# Mutations in a nanobody designed against monothiol glutaredoxin-S2

The target is monothiol glutaredoxin-S2 from Pentapetalae: MEKVMRLATEKGVVIFTKSSCCLCYAVNILFQEIGVFPVVHEIDKDPEGKEMEKAITKLGCNAPVPAVFIGGRLVGSTNEVMSLHLSGSLVPLLRPYRI

The starting nanobody, numbered sequentially along its chain, is: QVQLVESGGGMVQPGGSLRLSCAASGFTSETLNMSWVRRAPGKGPEWVSDIEYRTDDPYYADSVKGRFTISRDNAKNTLYLQMNSLKPEDTALYYCVKLEQSEFRISLSWGQGTQVTVSS

The predicted pose of the binder on its target:
Amino acid sequence: MEKVMRLATEKGVVIFTKSSCCLCYAVNILFQEIGVFPVVHEIDKDPEGKEMEKAITKLGCNAPVPAVFIGGRLVGSTNEVMSLHLSGSLVPLLRPYRI
Amino acid sequence: QVQLVESGGGMVQPGGSLRLSCAASGFTSETLNMSWVRRAPGKGPEWVSDIEYRTDDPYYADSVKGRFTISRDNAKNTLYLQMNSLKPEDTALYYCVKLEQSEFRISLSWGQGTQVTVSS
Repeated sequence: MEKVMRLATEKGVVIFTKSSCCLCYAVNILFQEIGVFPVVHEIDKDPEGKEMEKAITKLGCNAPVPAVFIGGRLVGSTNEVMSLHLSGSLVPLLRPYRI
Repeated sequence: QVQLVESGGGMVQPGGSLRLSCAASGFTSETLNMSWVRRAPGKGPEWVSDIEYRTDDPYYADSVKGRFTISRDNAKNTLYLQMNSLKPEDTALYYCVKLEQSEFRISLSWGQGTQVTVSS
């Protein structure tokens, strides 16, 4: 829990991923199209990756990856990000972090 | 839980005006943004306008700039959309959308929508 929250709050937009996750790359590309470059943490390459996965699930992201944090708050995974995007709410949420 | 109730829709002729309201009630977290999203017959959701709660900065889709004005009244916990110079293309179900944050999460809430019909 503490490591996930520390990493999620250190930068404005953070994505926890696994290296084999195709949807994680798709979400990252979407953010880049909006002009945002998330910090990516690959949990399958982290010694604490299993504990990080449990923490993400406990926060309410059961996919569990990609797990997307904006402003230190969990948005969710692919479905939640796409729902925000299709409703037009993703750009407003990301405005403070655009380059 | 948050409940959002839209009102102010109706039938108007092209060139007419309507003012939409969205009253928020129930348990709420800190509001980041509130938006108007519309859904025309047979089409997907289209973002119309939003207001950033920290700065009060409004934003508009190109198709409505100069015609629509978003505003809010925090004392009444109400969001407004003033719609002027209405066109048949503005015919849609208009939804109020609220983006909130809590200590750990961001969440999105939708109203049930109010119908706007622009025809001669």

All structures and binding effects described here are computed predictions, not experimental measurements.

## Round 1: leucine 99 to tryptophan and phenylalanine 104 to tyrosine

Under these two CDR3 mutations, the binder's predicted affinity moves downward. Both enlarge a side chain, but neither design can be placed reliably on the target, so contacts cannot explain the decline. The starting design is kept.

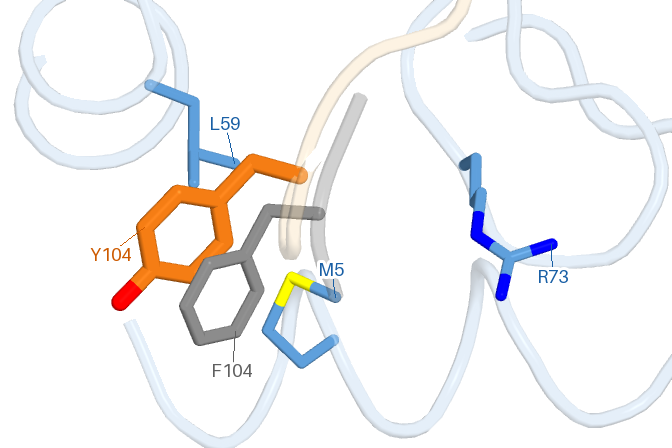
Phenylalanine 104 to tyrosine, with the old side chain gray, the new one orange, and target residues Met5, Leu59 and Arg73 blue. These views use one predicted model apiece and draw its polar contacts as dashes; the text follows the consensus of the predictions, so the two can differ.

## Round 2: serine 102 to aspartate

As a result of mutating serine 102 to aspartate in CDR3, predicted affinity increases. The complex now has a defined arrangement, with a backbone hydrogen bond linking binder Asp102 to target Arg73. That bond does not itself explain the preference for aspartate, which may shape the loop or complement the arginine's charge. The mutation is carried forward.

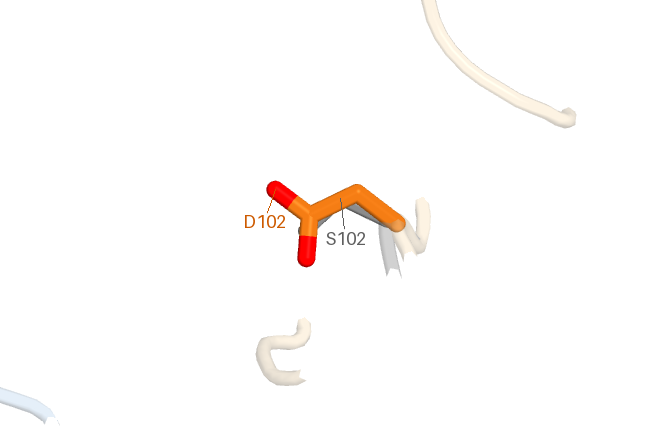
Serine 102 to aspartate, with no target residue near enough to draw.

## Round 3: glutamine 101 to methionine and phenylalanine 104 to tyrosine

Adding this pair to the binder should make binding much weaker. In the best design so far, Gln101 rests against target Arg73, while Phe104 meets target Leu59 and pairs its backbone with that of target Leu74. The variant has no dependable placement. Losing a polar amide beside arginine or adding a hydroxyl beside leucine could be responsible, and neither mutation is kept.

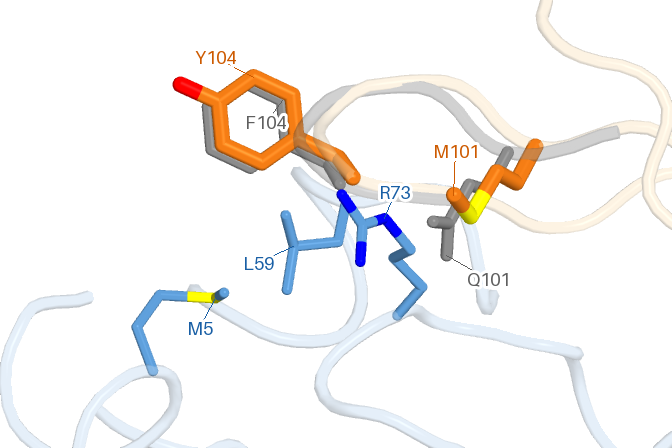
Glutamine 101 to methionine and phenylalanine 104 to tyrosine, with target Met5, Leu59 and Arg73.

## Round 4: leucine 99 to proline and isoleucine 106 to arginine

Under these CDR3 mutations, modelled affinity moves sharply downward. Beforehand, binder Leu99 lies against target Leu93, and binder Ile106 nestles among target Ile70, Arg73, Val75 and Leu93, bonding backbone to backbone with Leu74. Afterward, the binding geometry is uncertain. Arginine probably suits this largely hydrophobic patch poorly, and proline may distort the loop. Both are discarded.

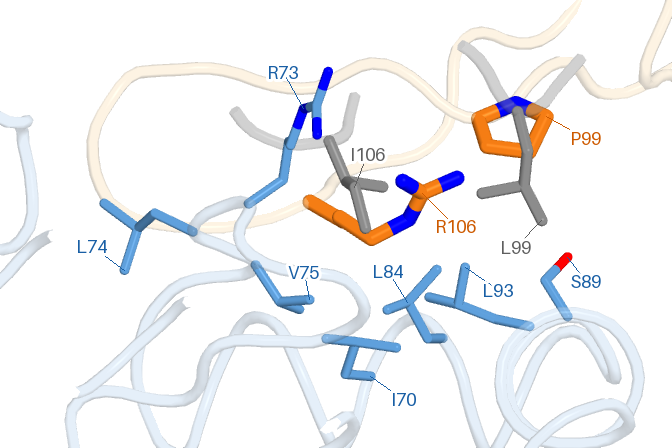
Leucine 99 to proline and isoleucine 106 to arginine, overlaid on the earlier pose near target Ile70, Arg73, Val75 and Leu93.

## Round 5: tyrosine 59 to tryptophan and valine 97 to serine

As a result of these mutations, predicted affinity roughly holds. Binder position 59 loses its contact with target Arg95, and position 97 grazes target Ser87 instead of Ser89. Binder Asp50 also leaves target Pro92 and Arg95, and binder Glu103 loses a backbone hydrogen bond to target Arg73.

New contacts may compensate: binder Ser35 hydrogen-bonds to the backbone of target Ser87, and binder Leu108 meets target Ser83. The best design so far is unchanged.

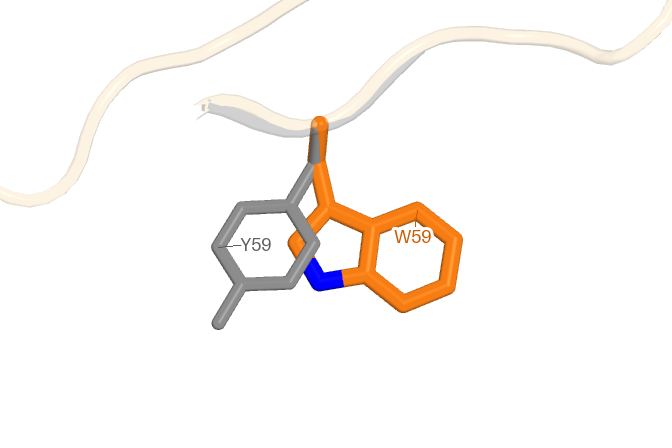
Tyrosine 59 to tryptophan, with the old binder overlaid on the new pose and no target residue near enough to draw.

## Round 6: asparagine 33 to glycine and glutamine 101 to arginine

Adding these mutations is expected to make binding far weaker. Binder Asn33, in CDR1, only brushes target Pro92 and Arg95, whereas binder Gln101 lies against target Arg73. The variant cannot be positioned with confidence and is dropped. Repulsion between arginines is plausible, although glycine could also loosen CDR1.

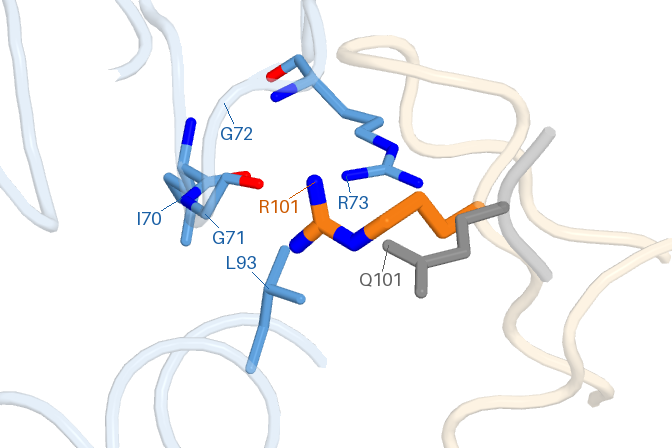
Glutamine 101 to arginine, overlaid on the earlier pose near target Ile70, Arg73 and Leu93.

## Round 7: arginine 105 to lysine and leucine 108 to glutamate

Under this CDR3 pair, computed affinity moves upward. Binder Glu108 preserves leucine's packing against target Leu84 and adds hydrogen bonds to target Ser87 and Ser89, while binder Leu99 also gains contact with Ser89. Binder Lys105, like the arginine, only skims target Leu59, Arg73 and Leu74. A carboxylate meeting serine hydroxyls is an attractive explanation, but the mutations are not tested separately. Both are carried forward.

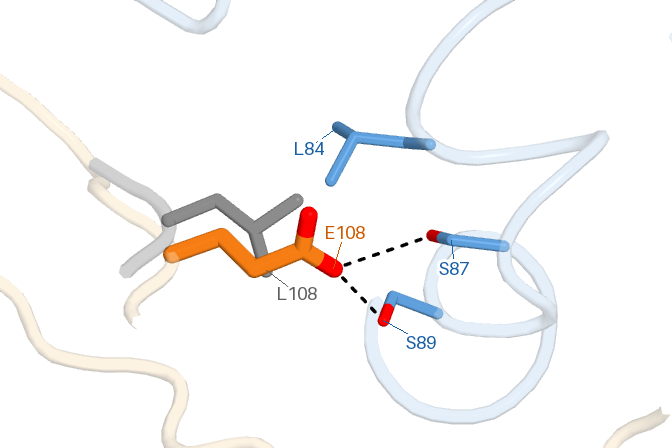
Leucine 108 to glutamate, with target Leu84, Ser87 and Ser89.

## Round 8: tyrosine 59 to arginine

As a result of mutating tyrosine 59 to arginine, predicted affinity decreases steeply. The binder's CDR2 tyrosine leans against target Arg95, so the replacement would bring two positive charges together. This may be why no reliable complex emerges. Tyrosine stays.

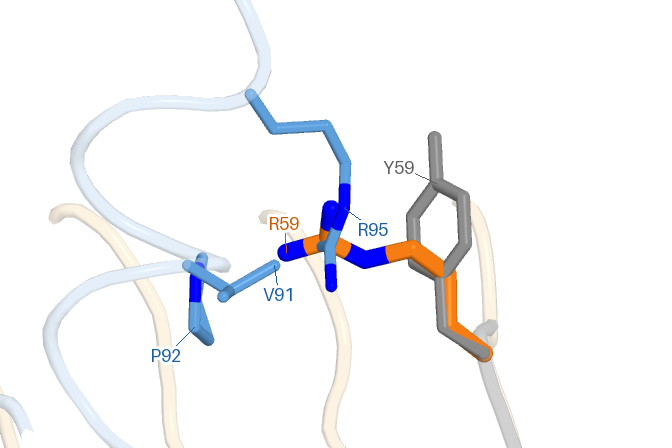
Tyrosine 59 to arginine, overlaid on the earlier pose near target Val91, Pro92 and Arg95.

## Round 9: aspartate 50 to threonine and glutamate 52 to serine

Adding these CDR2 mutations should make modelled binding much weaker. Binder Asp50 forms a salt bridge with target Arg95 and sits against Pro92, which binder Glu52 lightly touches. Without the two acids, the binder's placement becomes uncertain, perhaps because nothing replaces their attraction to Arg95. Neither mutation is retained.

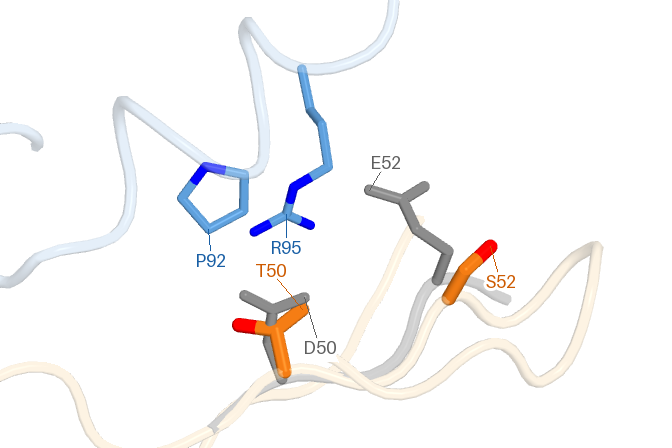
Aspartate 50 to threonine and glutamate 52 to serine, overlaid on the earlier pose near target Pro92 and Arg95.

## Round 10: isoleucine 106 to phenylalanine

Under isoleucine 106 to phenylalanine, predicted affinity moves far downward. The isoleucine fits among target Ile70, Arg73, Val75 and Leu93, whereas the variant finds no convincing fit. Hydrophobicity alone appears insufficient: the larger, rigid ring may crowd the site and disturb backbone pairing with target Leu74. Isoleucine remains.

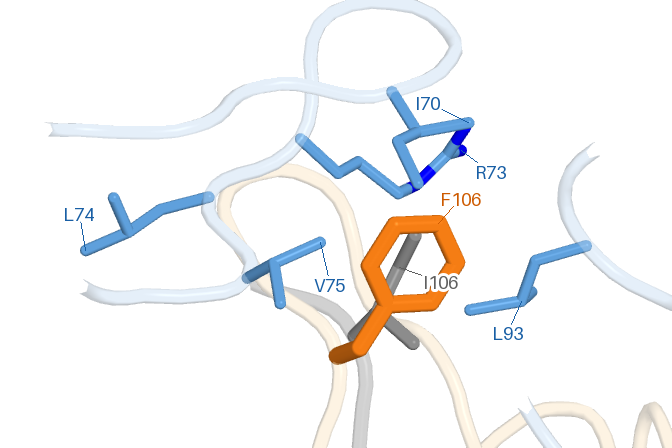
Isoleucine 106 to phenylalanine, with target Ile70, Arg73, Leu74, Val75 and Leu93.

## Round 11: arginine 54 to lysine and leucine 99 to isoleucine

As a result of this pair, computed affinity stays about level. Neither residue at binder position 54 contacts the target consistently, and at position 99 packing shifts from target Ser89 to Leu93. Preserving charge at one site and aliphatic character at the other seems tolerable, but the pair is not adopted.

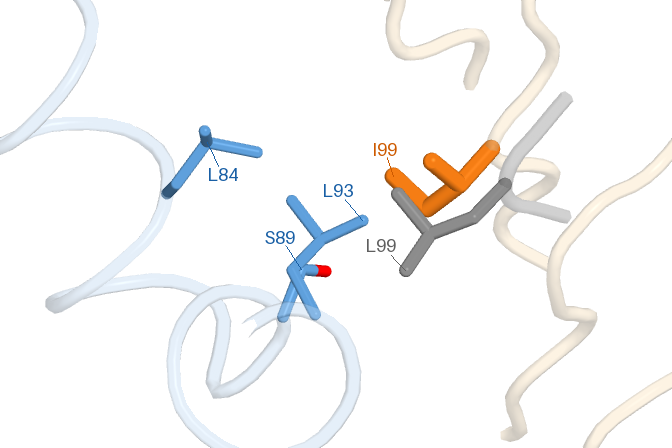
Leucine 99 to isoleucine, with target Leu84, Ser89 and Leu93.

## Round 12: aspartate 50 to glutamine

Changing aspartate 50 to glutamine is expected to make binding much weaker. The neutral amide cannot reproduce the salt bridge to target Arg95, and the variant has no well-defined position. In this sequence, glutamine apparently gives up a useful interaction without supporting an alternative. The mutation is set aside.

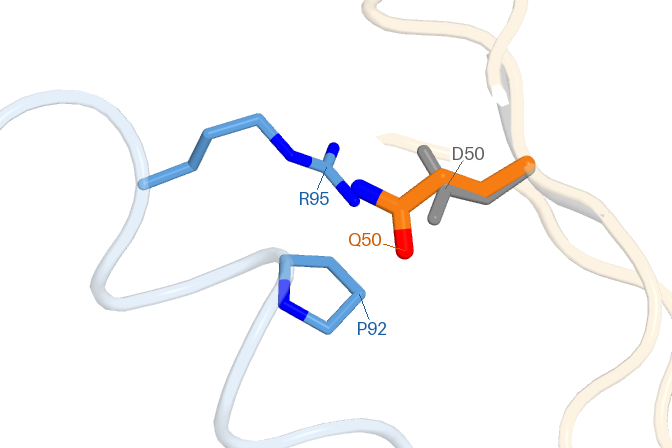
Aspartate 50 to glutamine, overlaid on the earlier pose near target Pro92 and Arg95.

## Round 13: leucine 32 to isoleucine

Under leucine 32 to isoleucine, modelled affinity moves downward. This CDR1 position goes from grazing target Leu93 to packing against it, and binder Gln101 gains a hydrogen bond to target Arg73, but binder Ile106 loses contact with target Ile70. These mixed changes do not clearly explain the decline. Leucine is kept.

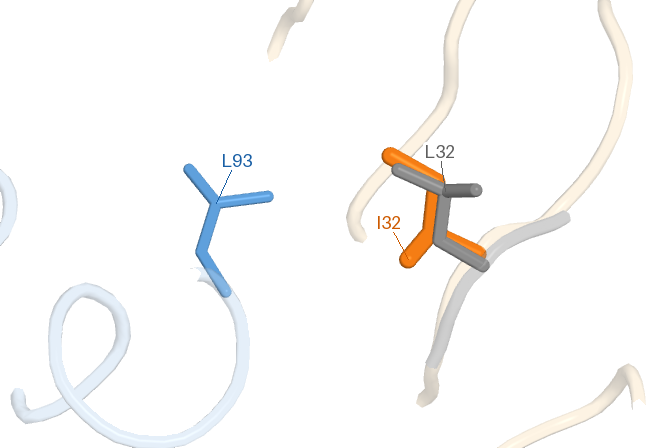
Leucine 32 to isoleucine, with target Leu93.

## Round 14: tyrosine 59 to glutamine and valine 97 to leucine

As a result of these mutations, predicted affinity decreases greatly. One removes the aromatic ring lying against target Arg95, and the other enlarges a side chain that just reaches target Ser89. Lost packing or crowding could contribute, but the variant's geometry is too uncertain to tell. Both are discarded.

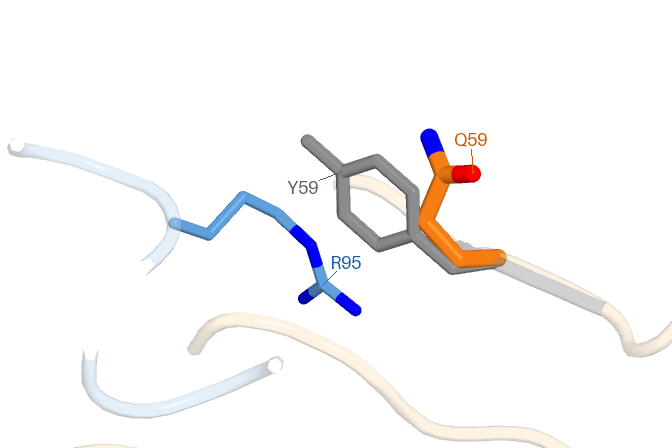
Tyrosine 59 to glutamine, overlaid on the earlier pose near target Arg95.

## Round 15: aspartate 50 to isoleucine and valine 97 to phenylalanine

Adding this pair should make predicted binding far weaker. Isoleucine cannot form the salt bridge to target Arg95, and phenylalanine adds considerable bulk near target Ser89. No trustworthy arrangement results, and the two effects cannot be separated. The best design so far stands.

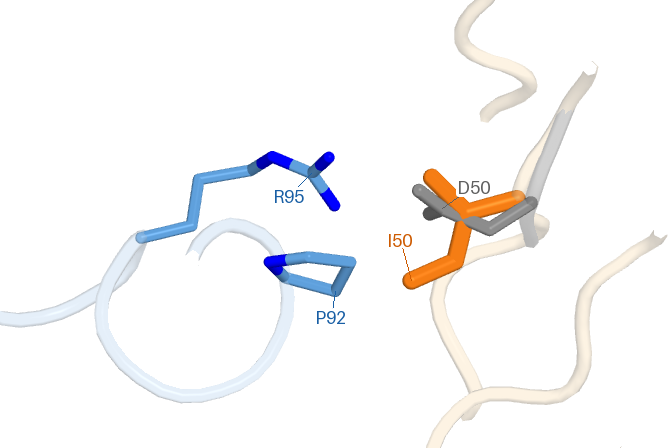
Aspartate 50 to isoleucine, overlaid on the earlier pose near target Pro92 and Arg95.

## Round 16: aspartate 50 to isoleucine and glutamate 103 to lysine

Under these mutations, predicted affinity moves strongly upward. Binder position 50 leaves target Pro92 and Arg95 and now lightly touches Ser87, Gly88 and Ser89. Binder Lys103, like the glutamate, only brushes target Arg73.

The gains lie elsewhere. Binder Asn33 hydrogen-bonds to target Ser89, binder Ser35 bonds to the backbone of target Ser87, and framework Val37 rests against that same serine. Meanwhile, binder Tyr59, Leu99 and Ile106 lose their contacts with target Arg95, Ser89 and Ile70, respectively.

The nanobody appears to settle differently, making the Asp50 salt bridge dispensable. Since Ile50 fares poorly alongside Phe97 and Lys103 is not tested alone, the credit belongs to the pair. Both are carried forward.

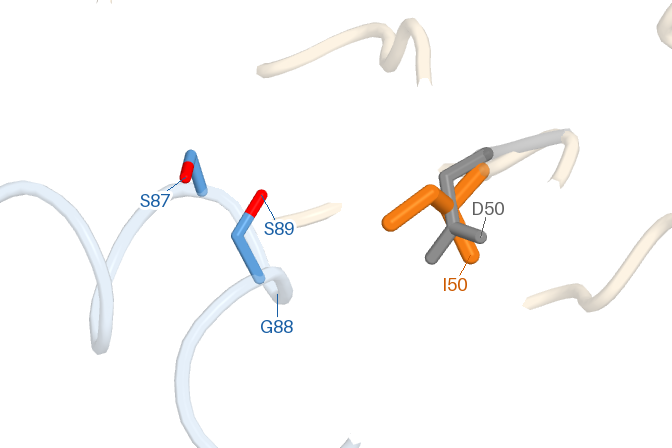
Aspartate 50 to isoleucine, with the old binder overlaid on the new pose near target Ser87, Gly88 and Ser89.

## Round 17: lysine 103 to asparagine and glutamate 108 to tyrosine

As a result of these CDR3 mutations, computed affinity decreases sharply. In the best design so far, Glu108 hydrogen-bonds to target Ser83 and Ser87 and lies against Ser83 and Leu84. The variant cannot be placed reliably. A bulky ring may not fit among these serines, though losing the binder's lysine near target Arg73 could also matter. Neither mutation is kept.

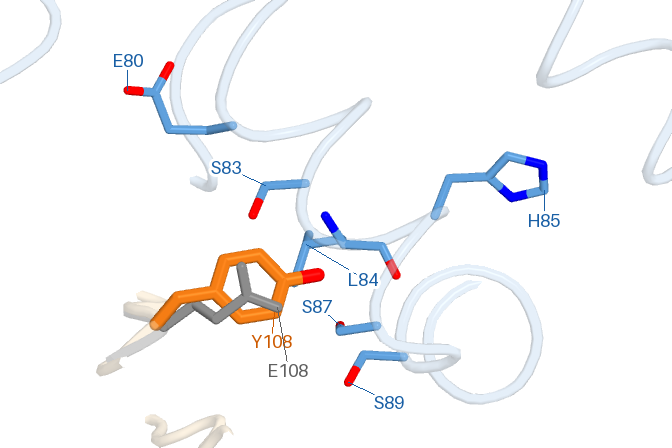
Glutamate 108 to tyrosine, overlaid on the earlier pose near target Ser83, Leu84, Ser87 and Ser89.

## Round 18: serine 35 to arginine and glutamate 108 to aspartate

Adding these mutations is predicted to make binding much weaker. Both original residues hydrogen-bond to target Ser87, and without them the complex is poorly defined. Arginine may be too large for the serine's place against the target backbone, while aspartate keeps glutamate's charge but may lack its reach. Both are rejected.

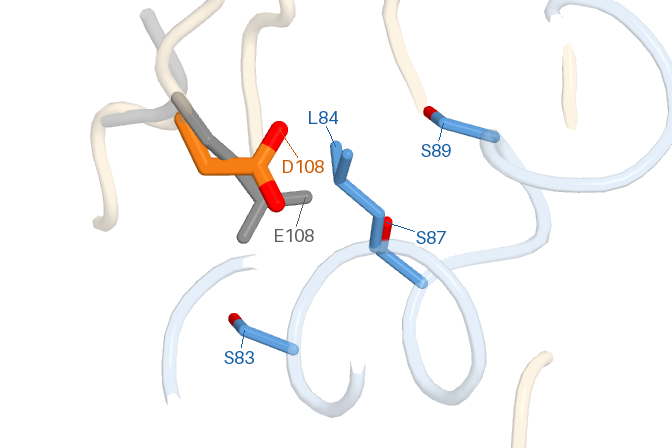
Glutamate 108 to aspartate, overlaid on the earlier pose near target Ser83, Leu84, Ser87 and Ser89.

## The final design and what the predictions favor

The best design overall is the variant from round 16: QVQLVESGGGMVQPGGSLRLSCAASGFTSETLNMSWVRRAPGKGPEWVSIIEYRTDDPYYADSVKGRFTISRDNAKNTLYLQMNSLKPEDTALYYCVKLEQDKFKISESWGQGTQVTVSS

It combines aspartate 50 to isoleucine, serine 102 to aspartate, glutamate 103 to lysine, arginine 105 to lysine and leucine 108 to glutamate. Its predicted binding is far better than that of the start, and its interface is modelled with confidence.

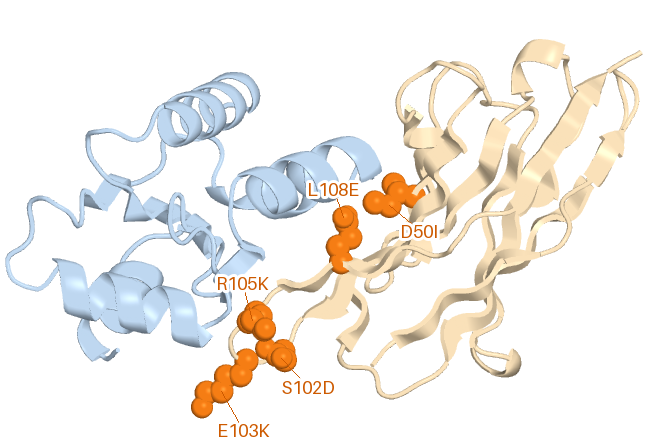
The whole final complex, with the target pale blue, the binder pale orange and side chains that differ from the start as orange spheres.

The predictions favor a CDR3 that runs along the target strand from Arg73 to Val75, with binder Phe104 and Ile106 bonding to the backbone of target Leu74 and binder Lys105 resting against that leucine. Aliphatic side chains suit binder positions 99 and 106, both of which meet target Leu93. Target Arg73 is engaged by the binder's polar, uncharged Gln101 and through a backbone bond with Asp102.

Around target Ser83 to Ser89, the predictions favor hydrogen-bonding partners: asparagine at binder position 33, a small serine at 35, a long acidic glutamate at 108 and framework Trp110. Binder Val37, Trp47 and Val97 supply packing around target Ser87. Isoleucine at 50 is favored together with lysine at 103, an arrangement in which binder Glu52 provides the salt bridge to target Arg95.

The clearest things to avoid, judging by single mutations in the designs where they are tried, are phenylalanine at 106, arginine at 59, glutamine at 50 and, less severely, isoleucine at 32. Paired mutations also caution against added bulk at 35, 97 or 104, and against replacing Gln101 or Glu108. Overall, the predictions favor preserved backbone pairing, modest hydrophobic side chains beside it, and polar groups that reach the target's serines without crowding them.